Designing an antibody against a bacterial DUF1971 domain-containing protein

The antibody Fv studied here covers a short stretch of strand and several loops on a bacterial DUF1971 domain-containing protein, a surface mixing prolines, aromatic rings and charged side chains.

Target sequence: MDRHDRPQPYASSPVFDQHNLPDALRREHRTKPGVWGVVRALDGHIRLCFSDGSPDQHVAPGAPGLLLPDQPHWVYPSEAFRMQVDFYDIAPDMKTISADIAS

Starting antibody: VH: EVQLVQSGAEVKKPGESLKISCKGSGYSFRNPFLGWVRQMPGKGLEWMGDIIIRSGVTTYSEKFKVQVTISADKSISTAYLQWSSLKASDTAMYYCAREKMVPLVPPGFYIDYWGQGTLVTVSS VL: DIVMTQTPLSLSVTPGQPASISCRSSQSLVDSYGDANLHWYLQKPGQSPQLLIYKVSNRASGVPDRFSGSGSGTDFTLKISRVEAEDVGVYYCSQGNIDEFTFGQGTKVEIK

Predicted starting complex, target first:
């Protein structure tokens, strides 16, 4: 049951896989200013790479990744994968999101 | 049903300040983006910038970046467009717009709902 | 900056006849799947603009099927299969990326 004040995504991407992942996501890009992304792996794994000195994030089922606002990044997925990105206008609660996925 | 209701028409003189408003209603207020579009008399549409209502984060067209201020009051789902010193060349219709982000590729957005417009007339 | 160029700027159409409006971008708008952030709006006389087509070819809710969009790369087209009196107004193409939103100059459609 969602509470009114809990961070919720305002939009989500389609489910991407090895057949439909746009080339643009494999190249450096960023979210709109003021927008966070949460990358969820439904299958396989994805490496989130950053040019700002942030360490790579290894996204897998149960281990979502975080994209900060205006943060340049790209994805390097496994050969087979499914992923989806949730977009937030307020900082997502990664602890809650990770726990919900793991259950 | 979604509605964007703008403040009424304004007749002003050069040098005066002005703040016009756009209030969203009839939808989940979780849509975070409201933008502003100018249409000068007899001319086309020009995007001015937008704002994330909840955070107040703005993006401006380079042309308008120093000309106007965009702000919001999230408690009443309202965005504002403001001039500190109007010029005759600011005479135009100003539309507010709900922007829908497209998380497909390439990432982008479009406007799915428009306000009724606010006519601003600046003359001596 | 991405420049959006529409042709023609004005179009007079006999009722019931087709109309076609071209929009060209200064940069490719198309992704690897053939979709693009290219959209169409109609501003009827005395009214606010309204969304007509989003992402090249998707009709907005309530838009009749006589309206269709197509194109890829830098060249896009809006077609009206049979123009009706209610279709008069100015048609704008646009692109919107995360930093900016750009409109074409508009195409005025009139009934002759």
């Amino acid at each position: 049951m969602d509470r009114h004040d809990r961070p919720q995504p305002y939009a989500s991407s389609p489910v991407f896989d090895q057949h439909n992942l746009p080339d643009a996501l494999r190249r450096e890009h960023r979210t709109k200013p003021g927008v966070w992304g949460v990358v969820r792996a439904l299958d396989g794994h994805i490496r989130l790479c950053f040019s700002d000195g942030s360490p790579d994030q290894h996204v897998a089922p149960g281990a979502p990744g975080l994209l900060l606002p205006d943060q340049p990044h790209w994805v390097y997925p496994s050969e087979a994968f499914r992923m989806q990105v949730d977009f937030y206008d307020i900082a997502p609660d990664m602890k809650t999101i990770s726990a919900d996925i793991a259950s | 049903e979604v509605q964007l209701v703008q403040s009424g028409a304004e007749v002003k003189k050069p040098g005066e300040s002005l703040k016009i408003s756009c209030k969203g209603s009839g939808y989940s207020f979780r849509n975070p983006f409201l933008g502003w579009v100018r249409q000068m008399p007899g001319k086309g549409l020009e995007w001015m910038g937008d704002i994330i209502i909840r955070s107040g984060v703005t993006t401006y067209s380079e042309k308008f970046k120093v000309q106007v201020t965009i702000s919001a009051d999230k408690s009443i789902s309202t965005a504002y467009l403001q001039w500190s010193s109007l010029k005759a060349s600011d005479t135009a219709m100003y539309y507010c717009a709900r922007e829908k982000m497209v998380p497909l590729v390439p990432p982008g957005f479009y406007i799915d709902y428009w306000g009724q417009g606010t006519l601003v007339t600046v003359s001596s | 900056d991405i420049v959006m160029t529409q042709t023609p700027l004005s179009l007079s159409v006999t009722p019931g006849q087709p109309a076609s409006i071209s929009c060209r971008s200064s940069q490719s708008l198309v992704d690897s799947y053939g979709d693009a952030n290219l959209h169409w709006y109609l501003q009827k006389p005395g009214q606010s603009p309204q969304l007509l087509i989003y992402k090249v070819s998707n009709r907005a809710s309530g838009v009749p099927d006589r309206f269709s969009g197509s194109g890829s790369g830098t060249d896009f087209t809006l077609k009206i299969s049979r123009v009706e009196a209610e279709d008069v107004g100015v048609y704008y193409c646009s692109q919107g990326n995360i930093d900016e939103f750009t409109f074409g100059q508009g195409t005025k459609v009139e009934i002759k």

All structures and outcomes here are computed predictions, and none is confirmed by experiment. Numbering is sequential along each chain.

Problem: The first candidate swaps heavy-chain P to I at position 32 and light-chain Y to T at position 33. The proline rests on target Y10 and D89, while the tyrosine grazes target N20 and P22. Do the swaps hurt binding?

Solution: No, predicted binding is essentially unchanged, so the start remains the running best. Neither new residue holds a contact, though light-chain S32 reaches target P22.

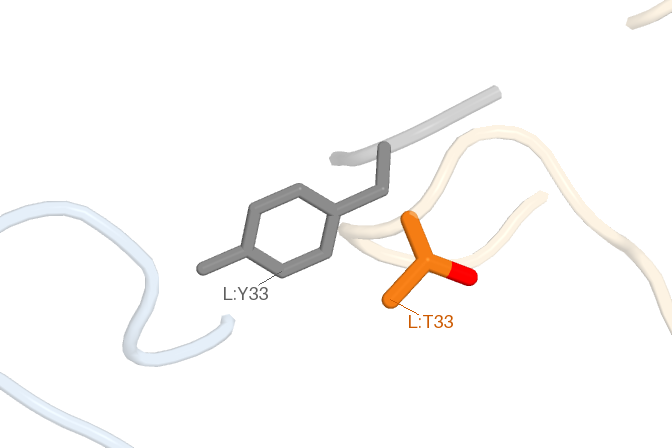
Light-chain Y to T at position 33 is overlaid on the new pose, old side chain gray and new orange, with no target residue (otherwise blue) nearby. Dashes in these pictures mark polar contacts in a single prediction; the text follows the consensus of the predictions, so the two can differ.

Problem: Heavy-chain N31 has no stable target contact. Does swapping N to H at position 31 undermine the running best?

Solution: No, predicted binding improves, and the swap is kept. Histidine holds no contact either, but heavy-chain M101 gains target A11 and F87, and heavy-chain F109 gains target K32, suggesting an indirect effect.

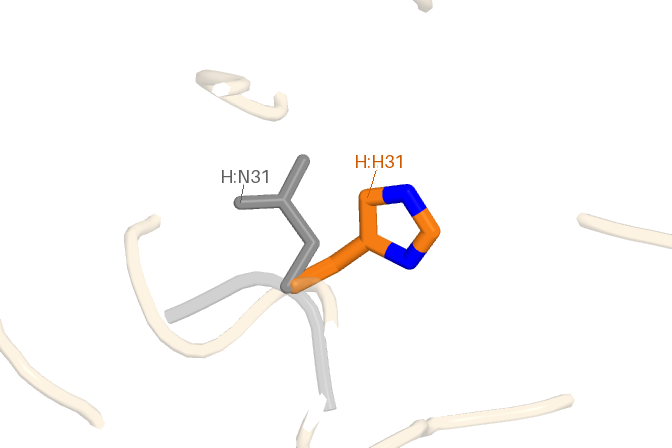
Heavy-chain N to H at position 31 appears without nearby target residues.

Problem: Heavy-chain K100 lacks a steady contact, and heavy-chain F109 lies against target K32. Does swapping K to S at position 100 and F to Y at position 109 help or hurt?

Solution: It helps predicted binding, and both swaps carry forward. Tyrosine still meets target K32, while heavy-chain M101 loses target Y10. These contacts do not explain the gain.

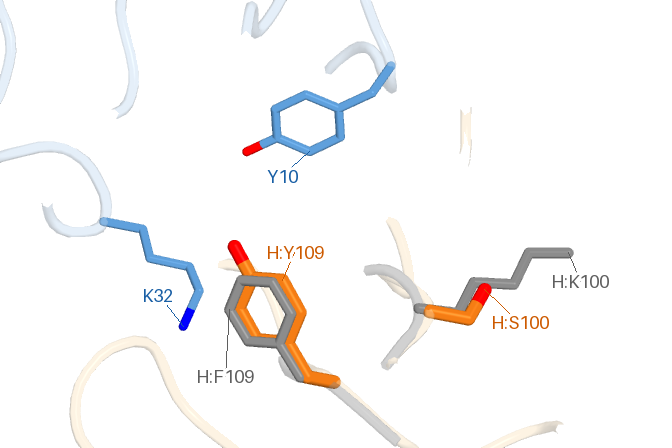
Heavy-chain swaps to S100 and Y109 appear with target Y10 and K32.

Problem: This candidate swaps heavy-chain P to R at position 32 and light-chain D to E at position 99. The proline touches target Y10 and D89; the aspartate currently holds no contact. Is this an upgrade?

Solution: No, it is a large predicted downgrade. Neither replacement engages the target. Losing proline's compact ring may matter, but the effects cannot be separated.

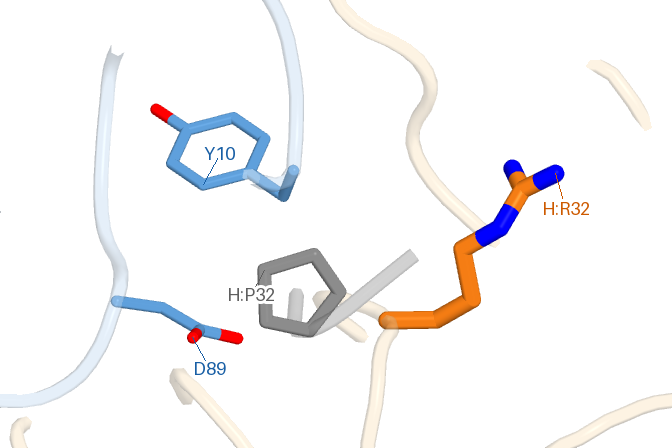
The heavy-chain swap to R32 appears with target Y10 and D89.

Problem: Heavy-chain F33 sits against target Y10, K32 and V35. Would F to M at position 33 be a gain or a loss?

Solution: Neither, by prediction, so phenylalanine stays. Methionine keeps only target K32, but new contacts may compensate, including a hydrogen bond from heavy-chain T59 to that lysine.

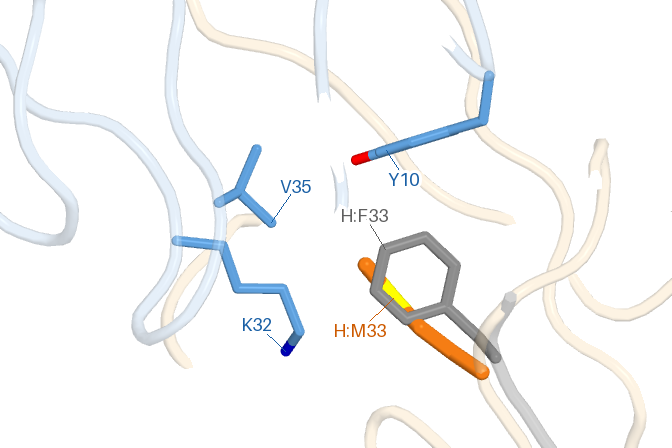
The heavy-chain swap to M33 appears with target Y10, K32 and V35.

Problem: Heavy-chain T59 brushes target P33, and heavy-chain M101 touches target A11 and F87. With T to N at position 59 and M to P at position 101, does the candidate at least match the running best?

Solution: Yes, it surpasses it in predicted binding and takes its place. Asparagine settles against target P33, and proline against target Y10 and A11. Heavy-chain E99 gains a salt bridge to target K32, and heavy-chain Y109 a hydrogen bond to target Y10. Proline may stiffen CDR-H3 favorably, though neither swap is tested alone.

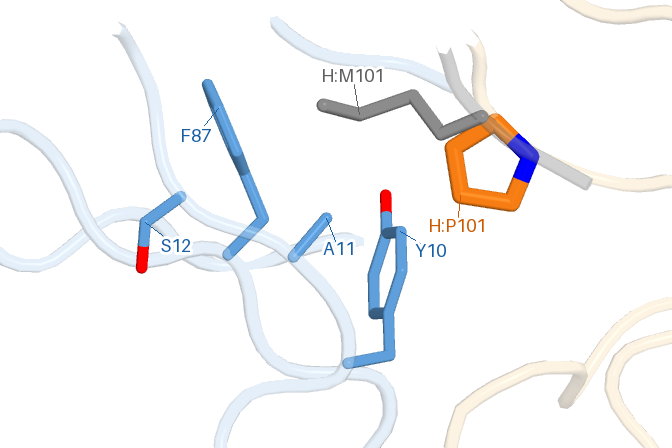
The heavy-chain swap to P101 appears with target Y10, A11, S12 and F87.

Problem: This candidate swaps heavy-chain P to S at position 32 and light-chain Y to F at position 33. The proline touches target Y10 and D89. The tyrosine now touches target F16 and N20, hydrogen-bonding to the latter's backbone. Do the swaps hurt binding?

Solution: Yes, predicted binding falls sharply. Serine holds no contact, and phenylalanine meets target P14, F16 and P22 but lacks the hydroxyl for that bond. The salt bridge from heavy-chain E99 also disappears. Each loss may contribute.

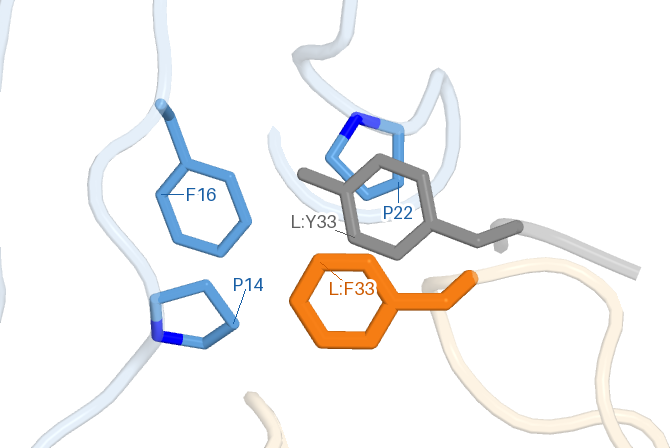
The light-chain swap to F33 is overlaid on the new pose with target P14, F16 and P22.

Problem: Heavy-chain I52 nestles against target G34 and D89. Does I to R at position 52 undermine the running best?

Solution: Yes, it severely undermines predicted binding, and no reliable pose emerges. A long, charged side chain may not fit here, despite the nearby aspartate.

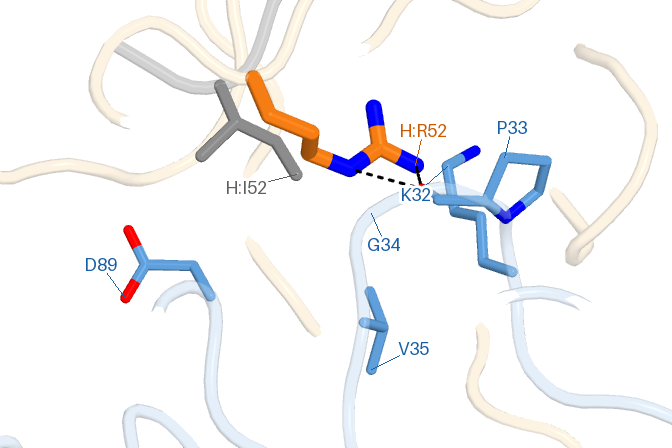
The heavy-chain swap to R52 appears with target K32, P33, G34, V35 and D89.

Problem: Heavy-chain F29 touches target Q8, and heavy-chain P32 touches target Y10 and D89. Is F to M at position 29 with P to I at position 32 an upgrade?

Solution: No, it is a steep predicted downgrade. Methionine holds no contact, and isoleucine only skims target D89. The first candidate tolerates this isoleucine, so the cost may depend on the partner swap or the changed interface.

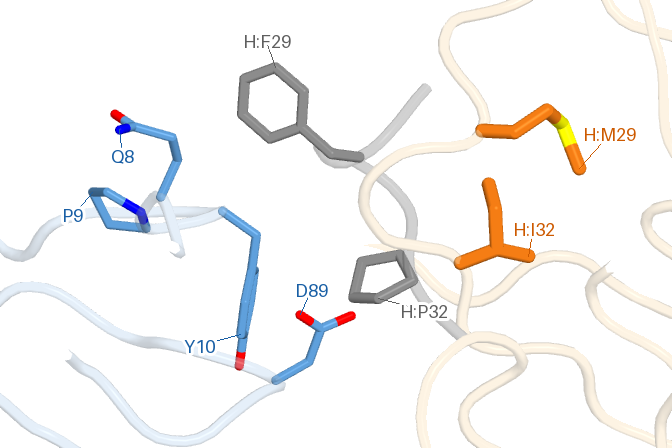
Heavy-chain swaps to M29 and I32 appear with target Q8, P9, Y10 and D89.

Problem: Heavy-chain F29 meets target Q8, and heavy-chain I52 meets target G34 and D89. Would F to S at position 29 with I to L at position 52 be a gain or a loss?

Solution: A predicted loss. Serine merely grazes target Y10, and leucine keeps only target G34. Heavy-chain P101 and Y109 lose their hold on target Y10, suggesting the disturbance spreads.

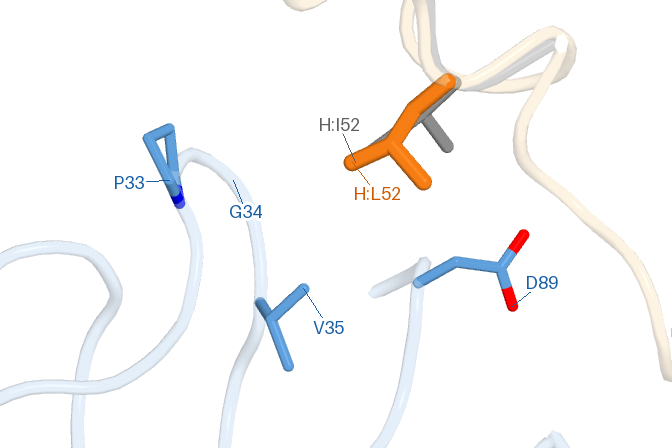
The heavy-chain swap to L52 appears with target P33, G34, V35 and D89.

Problem: This candidate swaps heavy-chain R to I at position 54 and light-chain Y to N at position 33. The arginine salt-bridges target D89 and touches target I90; the tyrosine holds target F16 and N20. Does it clear the bar set by the running best?

Solution: No, predicted binding falls far short. Isoleucine touches target D89 without pairing its charge, and the shorter asparagine hardly reaches target N20. Either loss could be responsible.

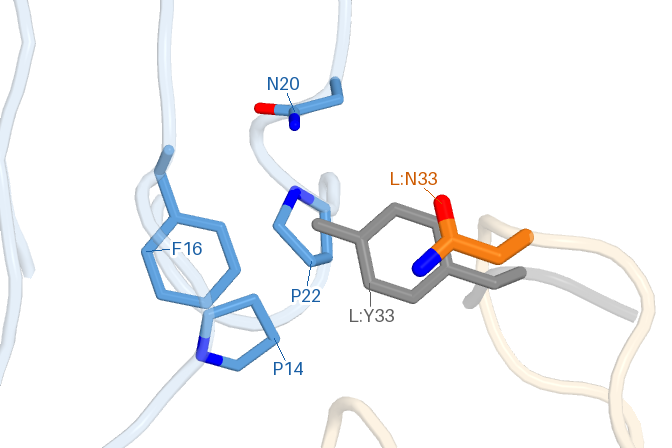
The light-chain swap to N33 appears with target P14, F16, N20 and P22.

Problem: This candidate swaps heavy-chain N to T at position 59 and light-chain Y to E at position 33. The asparagine touches target P33, and the tyrosine target F16 and N20. Do the swaps hurt binding?

Solution: Yes, predicted binding weakens. Threonine only brushes target P33, and glutamate target N20. Glutamate probably substitutes poorly for a ring beside target F16.

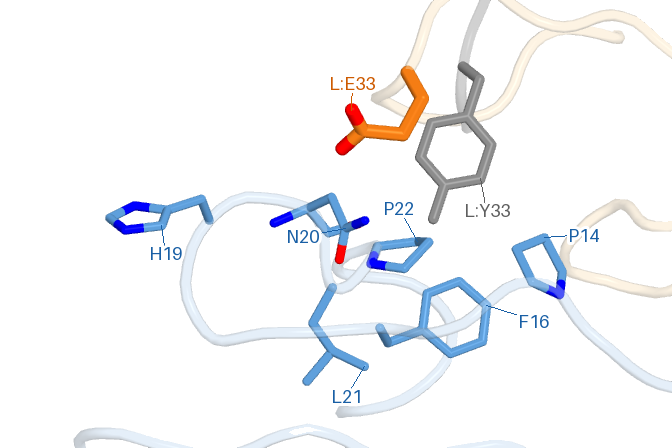
The light-chain swap to E33 appears with target P14, F16, N20 and P22.

Problem: Heavy-chain F29 touches target Q8, and heavy-chain R54 holds target D89 and I90. Does F to M at position 29 with R to Y at position 54 undermine the running best?

Solution: Yes, greatly, in the prediction. Methionine loses target Q8, and tyrosine keeps only target I90. Heavy-chain R30 takes over the salt bridge to target D89, apparently not enough when CDR-H3 also loses contacts with target Y10 and A11.

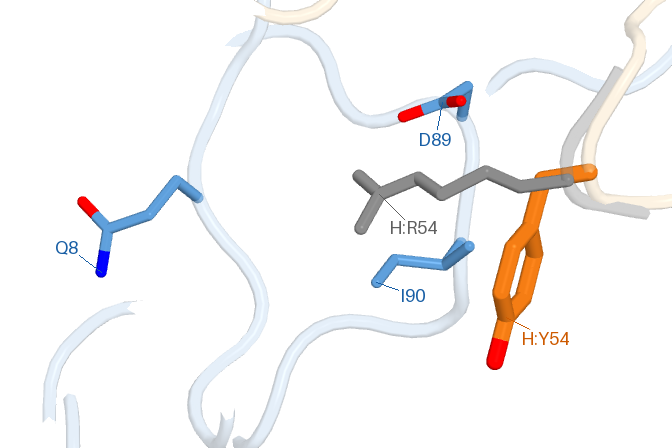
The heavy-chain swap to Y54 appears with target Q8, D89 and I90.

Problem: Heavy-chain I52 lies against target G34 and D89, and heavy-chain S55 grazes the latter. Does I to L at position 52 with S to G at position 55 help or hurt?

Solution: It hurts predicted binding. Local contacts persist, but heavy-chain Y109 loses its hydrogen bond to target Y10. Altered branching or glycine's flexibility may shift the fit.

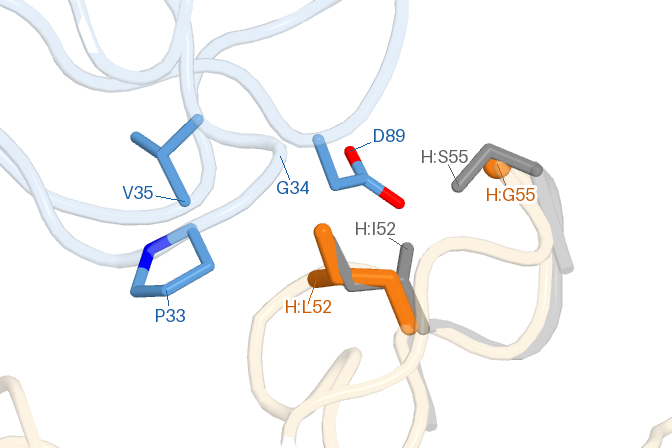
Heavy-chain swaps to L52 and G55 appear with target P33, G34, V35 and D89.

Problem: Heavy-chain F33 touches target Y10, K32 and V35. Is F to Y at position 33 an upgrade?

Solution: No, it is a major predicted downgrade, leaving no trustworthy pose. The added hydroxyl may lack room or a hydrogen-bond partner.

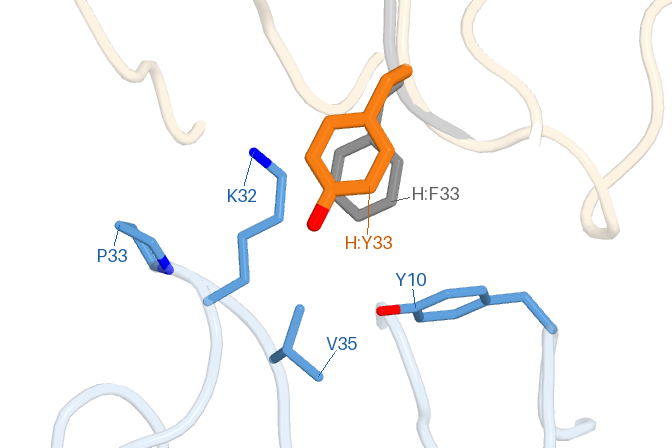
The heavy-chain swap to Y33 appears with target Y10, K32, P33 and V35.

Problem: Heavy-chain E99 forms a salt bridge with target K32. Would E to R at position 99 be a gain or a loss?

Solution: A large predicted loss, with the antibody's placement uncertain. Reversing the charge probably turns attraction to the lysine into repulsion.

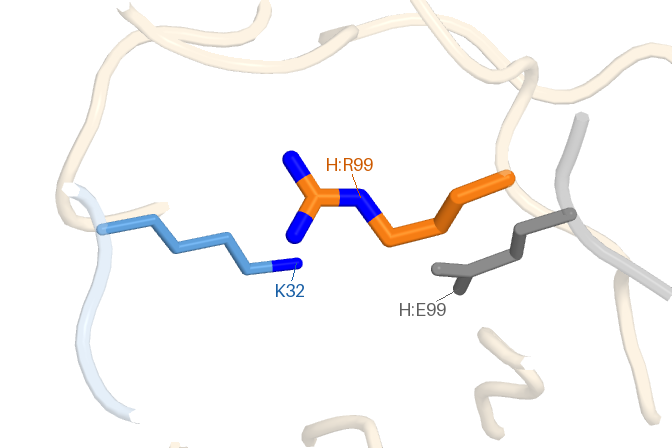
The heavy-chain swap to R99 appears with target K32.

Problem: Heavy-chain F33 meets target Y10, K32 and V35, and heavy-chain N59 meets target P33. Does F to W at position 33 with N to F at position 59 at least match the running best?

Solution: No, predicted binding falls short. Both positions keep their partners, but heavy-chain P101 loses target Y10 and A11. The extra bulk may displace CDR-H3.

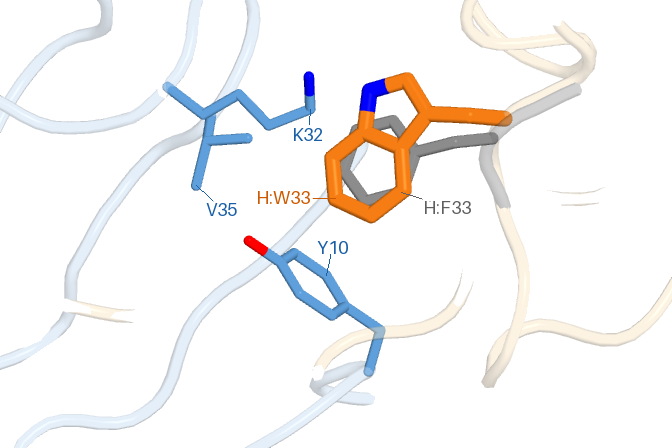
The heavy-chain swap to W33 appears with target Y10, K32 and V35.

Problem: Heavy-chain F29 rests on target Q8. Does F to R at position 29 hurt binding?

Solution: No, predicted binding is essentially unchanged, and the running best stands. Arginine keeps the contact, suggesting a ring is unnecessary here.

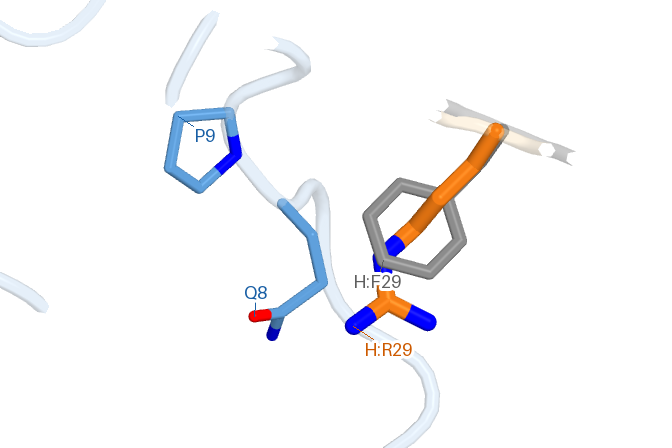
The heavy-chain swap to R29 appears with target Q8 and P9.

The overall best carries the heavy-chain swaps to H31, N59, S100, P101 and Y109. Its predicted binding is far better than the start's, with moderate confidence in the modelled interface.

Final antibody: VH: EVQLVQSGAEVKKPGESLKISCKGSGYSFRHPFLGWVRQMPGKGLEWMGDIIIRSGVTNYSEKFKVQVTISADKSISTAYLQWSSLKASDTAMYYCARESPVPLVPPGYYIDYWGQGTLVTVSS VL: DIVMTQTPLSLSVTPGQPASISCRSSQSLVDSYGDANLHWYLQKPGQSPQLLIYKVSNRASGVPDRFSGSGSGTDFTLKISRVEAEDVGVYYCSQGNIDEFTFGQGTKVEIK

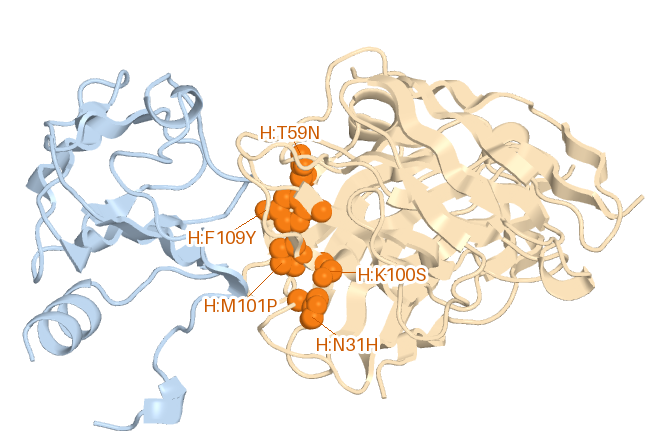
The final complex shows the target in pale blue, the antibody in pale orange and changed side chains as orange spheres.

The predictions favor complementary charges: acidic heavy-chain D50 and E99 around target K32, and basic heavy-chain R54 beside target D89. They favor compact nonpolar heavy-chain P32 and I52, with heavy-chain F33, P101 and hydrogen-bonding Y109 around target Y10, and modestly sized heavy-chain N59 against target P33. Near target F16, they favor nonpolar heavy-chain V105 and light-chain Y33, which offers both a ring and a hydroxyl. Several of these preferences rest on paired swaps or contacts alone.

The clearest things to avoid are arginine at heavy-chain 52 or 99 and tyrosine at heavy-chain 33, each of which alone sharply lowers predicted binding.